Mutating an antibody Fv against quinol monooxygenase YgiN

The target was quinol monooxygenase YgiN from Chloroflexota.

Target sequence: METHVIIGFKIKPDQVDKFTTHIKKIIPDTRSFEGCIDVGFYFNSDDENDLVVFESWESRAHYEKYFAWRTETGALGAIASYLDDEPSIRYLTKSDI

Starting heavy and light chains, each numbered sequentially: VH: EVQLQESGPSLVKPSQTLSLTCSVTGDSIKFSFQNWIRKFPGNKLEYMGYIDFGNITVYNPSLKSRISITRDTSKNQYYLQLNSVTTEDTATYYCARRKLNDVEYYWGQGTTLTVSS VL: DVLMTQTPLSLPVSLGDQASISCRSSQSVVDPKGDNKLEWYLQKPGQSPKLLIYKASNRFSGVPDRFSGSGSGTDFTLKISRVEAEDLGVYYCFQNLLDSQTFGAGTKLELK

Every structure and outcome here reflects a computed prediction, not a laboratory measurement.

Step 1. Provided heavy p.Phe33Ser + light p.Pro32Glu were present, the binder's predicted hold loosened, leaving the starting design as the incumbent. Heavy Phe33 had rested against target Thr71, and light Pro32 against target Trp69 and Glu72. Neither replacement kept a steady contact. Serine may have been too small and glutamate unwelcome near an acidic residue, but the two effects could not be separated.

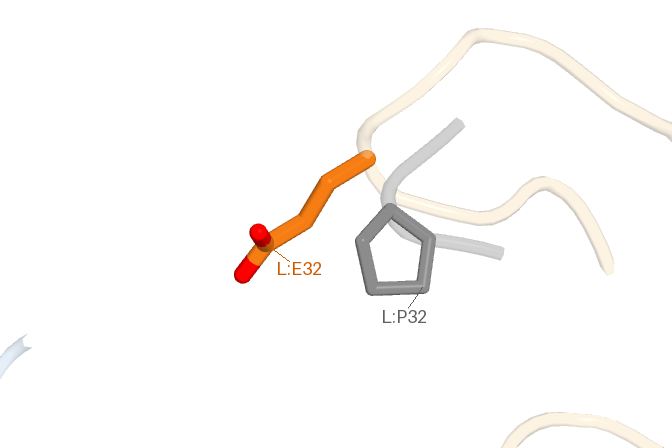
Light p.Pro32Glu, with the old binder laid onto the new pose, the old side chain gray and the new one orange; target residues, blue in these close-ups, are too distant to appear. These views use one predicted model apiece and draw its polar contacts as dashes; some don't hold up in repeat predictions, and the text doesn't count them.

Step 2. The verdict on heavy p.Arg98Val + light p.Lys33Arg was improved predicted binding, and the pair entered the incumbent. Light Arg33 kept the lysine's contact with target Thr73 and added a hydrogen bond to the backbone of target Glu72, although light Pro32 left target Trp69. Heavy position 98 had no steady contact before or after. The new hydrogen bond was a plausible contributor, but neither mutation was tested alone.

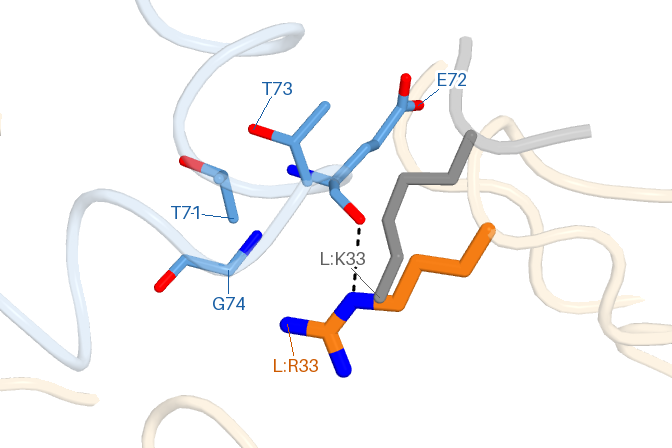
Light p.Lys33Arg beside target Thr71, Glu72, Thr73 and Gly74.

Step 3. When heavy p.Lys30Arg + p.Asn101Leu were applied, predicted binding fell sharply and the pair was discarded. In the incumbent, heavy Lys30 formed a salt bridge with target Asp85 and leaned on Glu86, while heavy Asn101 only grazed target Gly74 and Gly77. The variant could not be placed reliably on the target, so no new contacts showed which mutation was responsible.

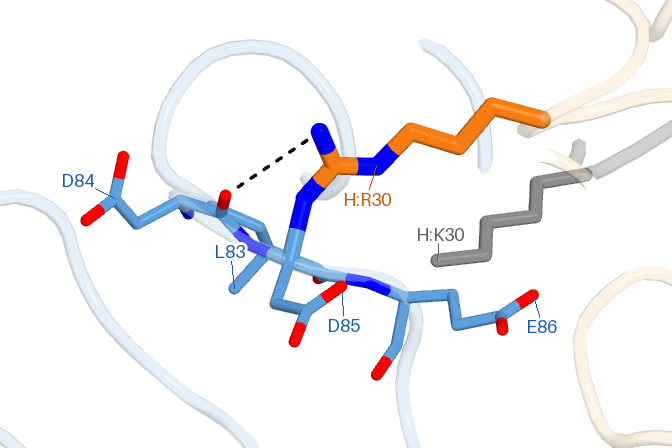
Heavy p.Lys30Arg near target Leu83, Asp84, Asp85 and Glu86.

Step 4. For heavy p.Leu100Val, modelled binding went far down and the incumbent stood. Heavy Leu100, in CDR-H3, had nestled against target Leu76 and Gly77, and with valine no trustworthy pose emerged. A helical glycine leaves room for a neighbour's side chain to approach closely. Valine, shorter and branched nearer the backbone, probably could not reach into that space.

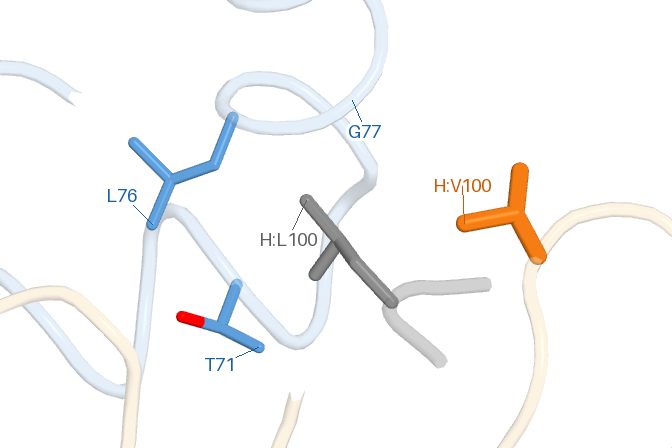
Heavy p.Leu100Val, laid onto the earlier design's pose, with target Thr71, Leu76 and Gly77.

Step 5. Predicted affinity following heavy p.Phe31Lys + light p.Leu98His decreased steeply relative to the incumbent, and both were dropped. Heavy Phe31 had lain across target Ala80, Asp85, Glu86 and Pro87, with a backbone hydrogen bond to Glu86. Light Leu98 had covered target Ala68, Thr71 and Glu72. No dependable pose remained. Both mutations made hydrophobic contact residues more polar, and either could have done the damage.

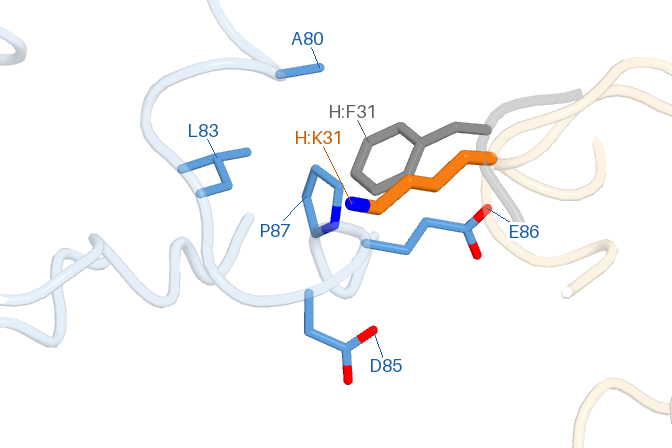
Heavy p.Phe31Lys, laid onto the earlier design's pose, with target Ala80, Leu83, Asp85, Glu86 and Pro87.

Step 6. With heavy p.Asp52Asn present, the predicted hold tightened, and this variant became the incumbent. Aspartate and asparagine both sat against target Phe67, so the contacts alone did not explain the gain. The likely difference was charge. An amide of nearly the same shape costs less to bury against an aromatic ring than a carboxylate, and it avoids repulsion from an acidic target surface.

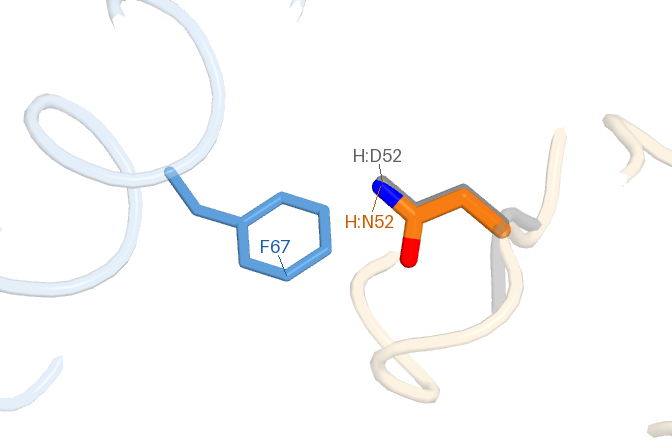
Heavy p.Asp52Asn beside target Phe67.

Step 7. The verdict on heavy p.Phe31Leu was essentially unchanged predicted binding, so phenylalanine stayed. Leucine kept the contacts with target Ala80 and Glu86, including the backbone hydrogen bond, but gave up target Asp85 and Pro87. Heavy Lys30 settled closer against Asp85, while heavy Phe53 left Glu86. Apparently a smaller hydrophobic side chain sufficed at heavy position 31.

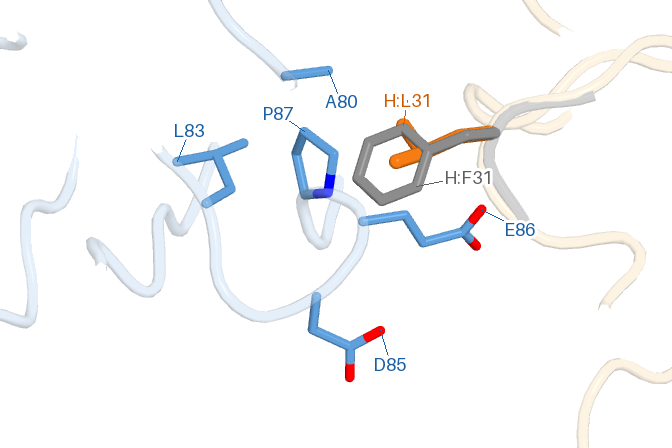
Heavy p.Phe31Leu among target Ala80, Leu83, Asp85, Glu86 and Pro87.

Step 8. Once heavy p.Ile29Val + p.Leu100Val were applied, computed binding dropped a long way, and neither was kept. Heavy Ile29 had only brushed target Glu86, whereas heavy Leu100 had engaged target Leu76 and Gly77. The pose became too uncertain to read. Since p.Leu100Val alone had done the same in step 4, it was the likely cause, and little could be concluded about position 29.

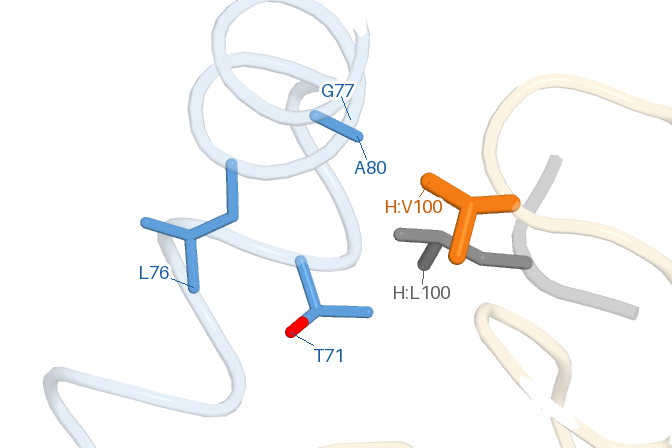
Heavy p.Leu100Val with target Thr71, Leu76, Gly77 and Ala80.

Step 9. In the case of light p.Leu98Tyr, predicted binding went down and leucine was retained. By now light Leu98, in CDR-L3, also made a backbone hydrogen bond to target Glu72. Tyrosine preserved that bond and the contacts with target Ala68 and Glu72, but lost Thr71. Light Asp31 also came close to the like charge of Glu72. The ring perhaps fitted this helix face poorly and shifted the neighbouring loop.

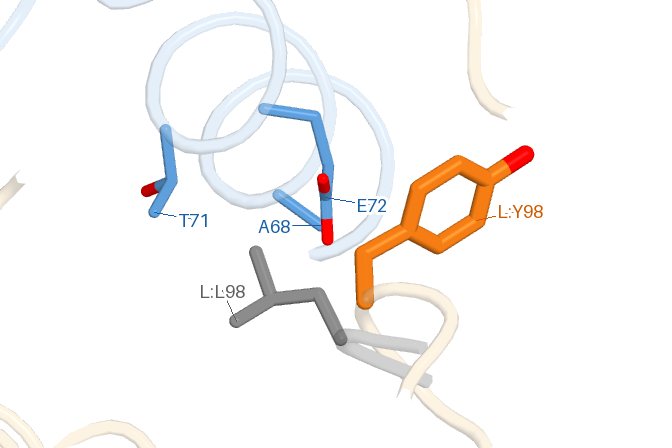
Light p.Leu98Tyr against target Ala68, Thr71 and Glu72.

Step 10. Modelled affinity following heavy p.Asn52Gly decreased greatly against the incumbent, which kept its asparagine. Glycine had no steady contact where asparagine had met target Phe67. Further away, heavy Gly54 lost its backbone hydrogen bond to target Tyr91, and heavy Phe31 left target Pro87. This suggested that the side chain at position 52 also braced CDR-H2, so removing the charge helped only if a side chain remained.

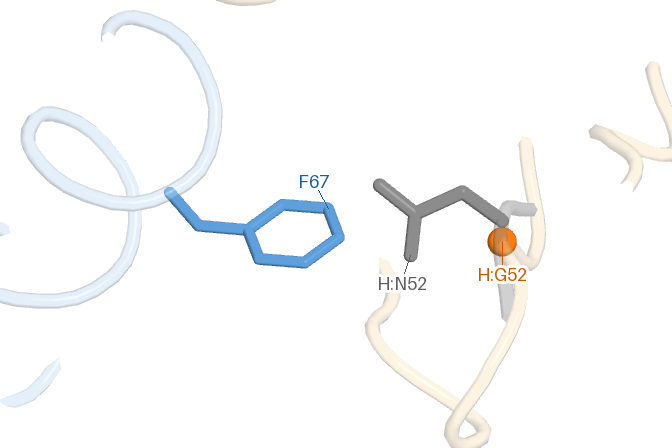
Heavy p.Asn52Gly near target Phe67.

Step 11. Provided heavy p.Lys30Asn was present, the expected hold loosened, and the incumbent remained. Asparagine still touched target Glu86, but offered target Asp85 a hydrogen bond in place of lysine's salt bridge. Heavy Phe53 also slipped off target Pro87. A short neutral amide was probably a poorer partner for this acidic loop than a long, positively charged side chain.

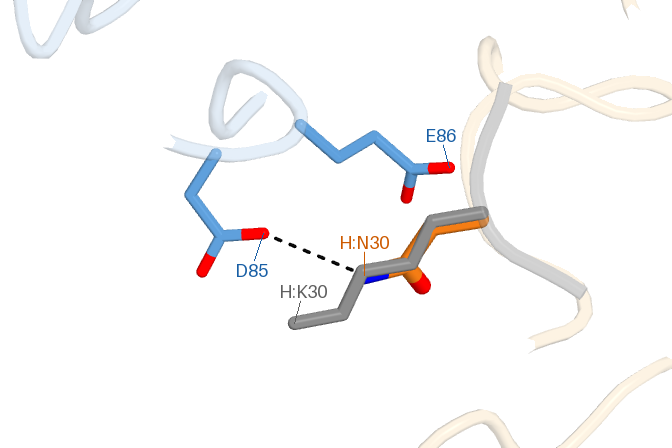
Heavy p.Lys30Asn beside target Asp85 and Glu86.

Step 12. The verdict on light p.Leu98Phe was much reduced predicted binding, and it was set aside. Phenylalanine held none of leucine's contacts with target Ala68, Thr71 and Glu72 steadily, including the backbone hydrogen bond. Light Asp31 again approached Glu72. Together with step 9, this suggested that aromatic rings suited the site badly, though why tyrosine stayed in contact when phenylalanine did not was unclear.

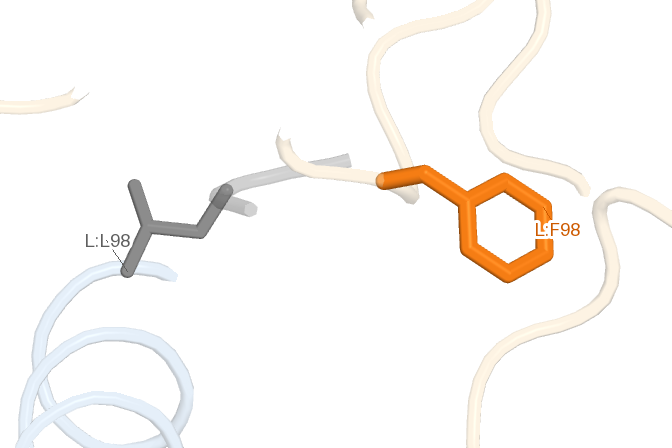
Light p.Leu98Phe, with the old binder laid onto the new pose and no target residue near enough to be drawn.

Step 13. When heavy p.Ile56Val + light p.Leu97Arg were applied, predicted binding declined, and neither was carried forward. Heavy Val56 met target Glu64 and Phe67 as isoleucine had. Light Arg97 formed a salt bridge with target Glu72, which leucine had only skimmed, and light Pro32 reached target Thr73. However, heavy Leu100 lost target Leu76 and light Leu98 lost target Ala68. The lost hydrophobic contacts may have outweighed the salt bridge, but neither mutation could be singled out.

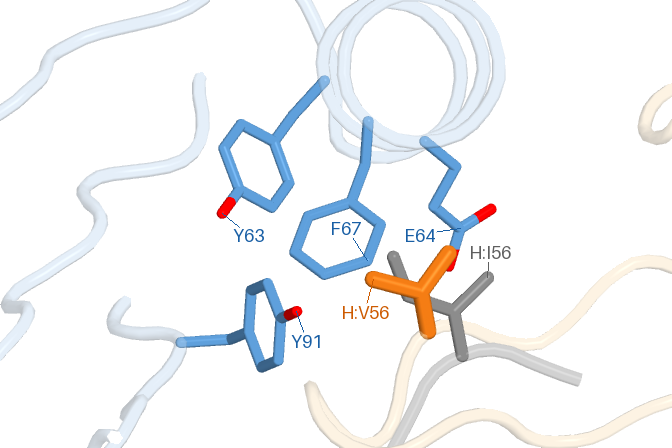
Heavy p.Ile56Val with target Tyr63, Glu64, Phe67 and Tyr91.

Step 14. For light p.Asp99Arg, computed binding went up, giving a new incumbent. Aspartate had made no steady contact, whereas arginine lay against target Ala68, and light Pro32 gained target Thr73. The longer side chain presumably extended the interface along the helix. Reversing the charge near target Glu64 may also have helped, although no salt bridge appeared.

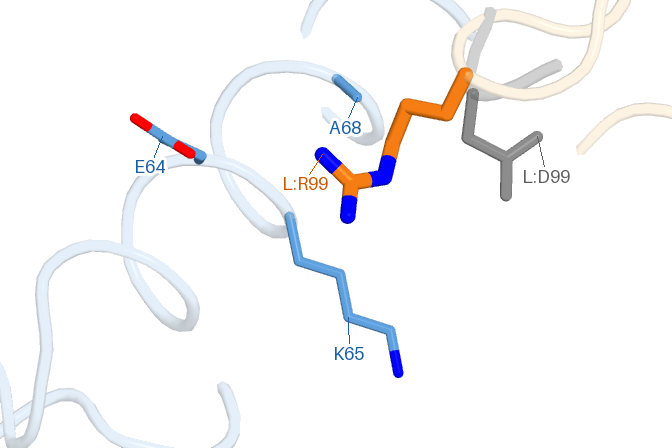
Light p.Asp99Arg near target Glu64, Lys65 and Ala68.

Step 15. Predicted affinity following heavy p.Lys30Pro decreased relative to the incumbent, so lysine stayed. Proline touched target Glu86 but could not form the salt bridge with Asp85. In CDR-H2, heavy Asn52 lost target Phe67, and heavy Phe53 lost target Leu76 and Pro87. As in step 11, the missing charge was a likely cause, perhaps compounded by proline's constraint on the backbone.

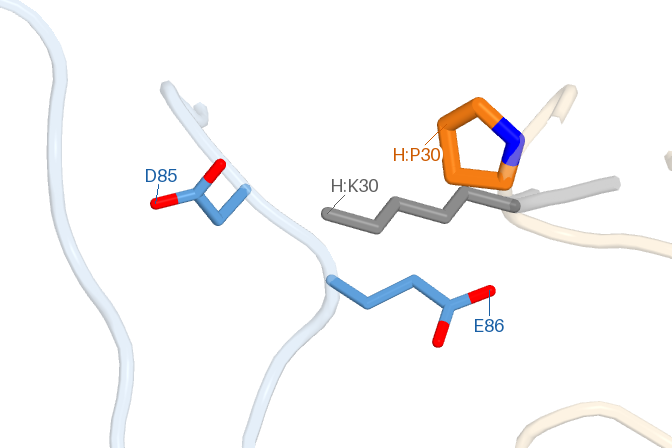
Heavy p.Lys30Pro beside target Asp85 and Glu86.

Step 16. With heavy p.Phe31Leu + light p.Leu98Ile present, the predicted hold stayed about the same, and the incumbent was kept. Heavy Leu31 retained target Ala80 and Glu86 but not Leu83, Asp85 or Pro87. Light Ile98 retained target Ala68 and Glu72 but not Thr71. Both backbone hydrogen bonds survived, and heavy Asn101 gained one to the backbone of target Gly74. Isoleucine thus seemed tolerable, which suggested that losing Thr71 was not by itself why tyrosine had fared worse.

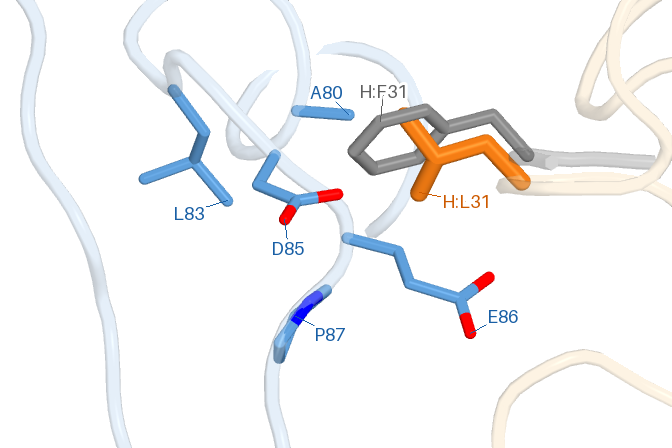
Heavy p.Phe31Leu with target Ala80, Leu83, Asp85, Glu86 and Pro87.

The best design came from step 14 and carried heavy p.Asp52Asn + p.Arg98Val and light p.Lys33Arg + p.Asp99Arg. Its interface was modelled with confidence, and it was predicted to bind far better than the starting design.

Final sequences: VH: EVQLQESGPSLVKPSQTLSLTCSVTGDSIKFSFQNWIRKFPGNKLEYMGYINFGNITVYNPSLKSRISITRDTSKNQYYLQLNSVTTEDTATYYCARVKLNDVEYYWGQGTTLTVSS VL: DVLMTQTPLSLPVSLGDQASISCRSSQSVVDPRGDNKLEWYLQKPGQSPKLLIYKASNRFSGVPDRFSGSGSGTDFTLKISRVEAEDLGVYYCFQNLLRSQTFGAGTKLELK

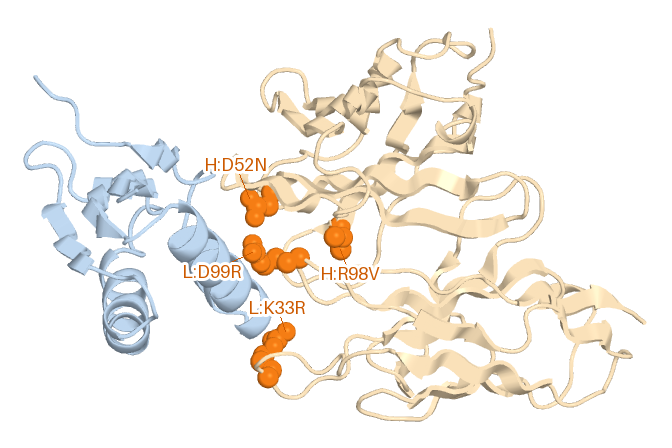
The whole final complex, with the target pale blue, the binder pale orange and the side chains that differ from the start as orange spheres.

The predictions favored hydrophobic contacts on the target's helices, flanked by basic residues. Heavy position 100 wanted leucine's reach toward target Leu76 and Gly77. Light position 98 wanted an aliphatic side chain against target Ala68 and Glu72, while heavy position 31 accepted phenylalanine or leucine near target Ala80 and Glu86. Target Phe67 was best met by neutral asparagine at heavy 52, alongside heavy Phe53 and Ile56. At the edges, the models preferred lysine at heavy 30 for target Asp85 and arginine at light 99. Arginine at light 33 helped as part of a pair, and heavy Arg71 paired with target Glu86 in both the starting and final designs.

The predictions argued against valine at heavy 100, glycine at heavy 52, aromatic rings at light 98 and loss of the charge at heavy 30. They also disfavored aspartate at heavy 52 and light 99. Added positive charge was no guarantee, and appeared to pay only when the hydrophobic contacts stayed largely intact.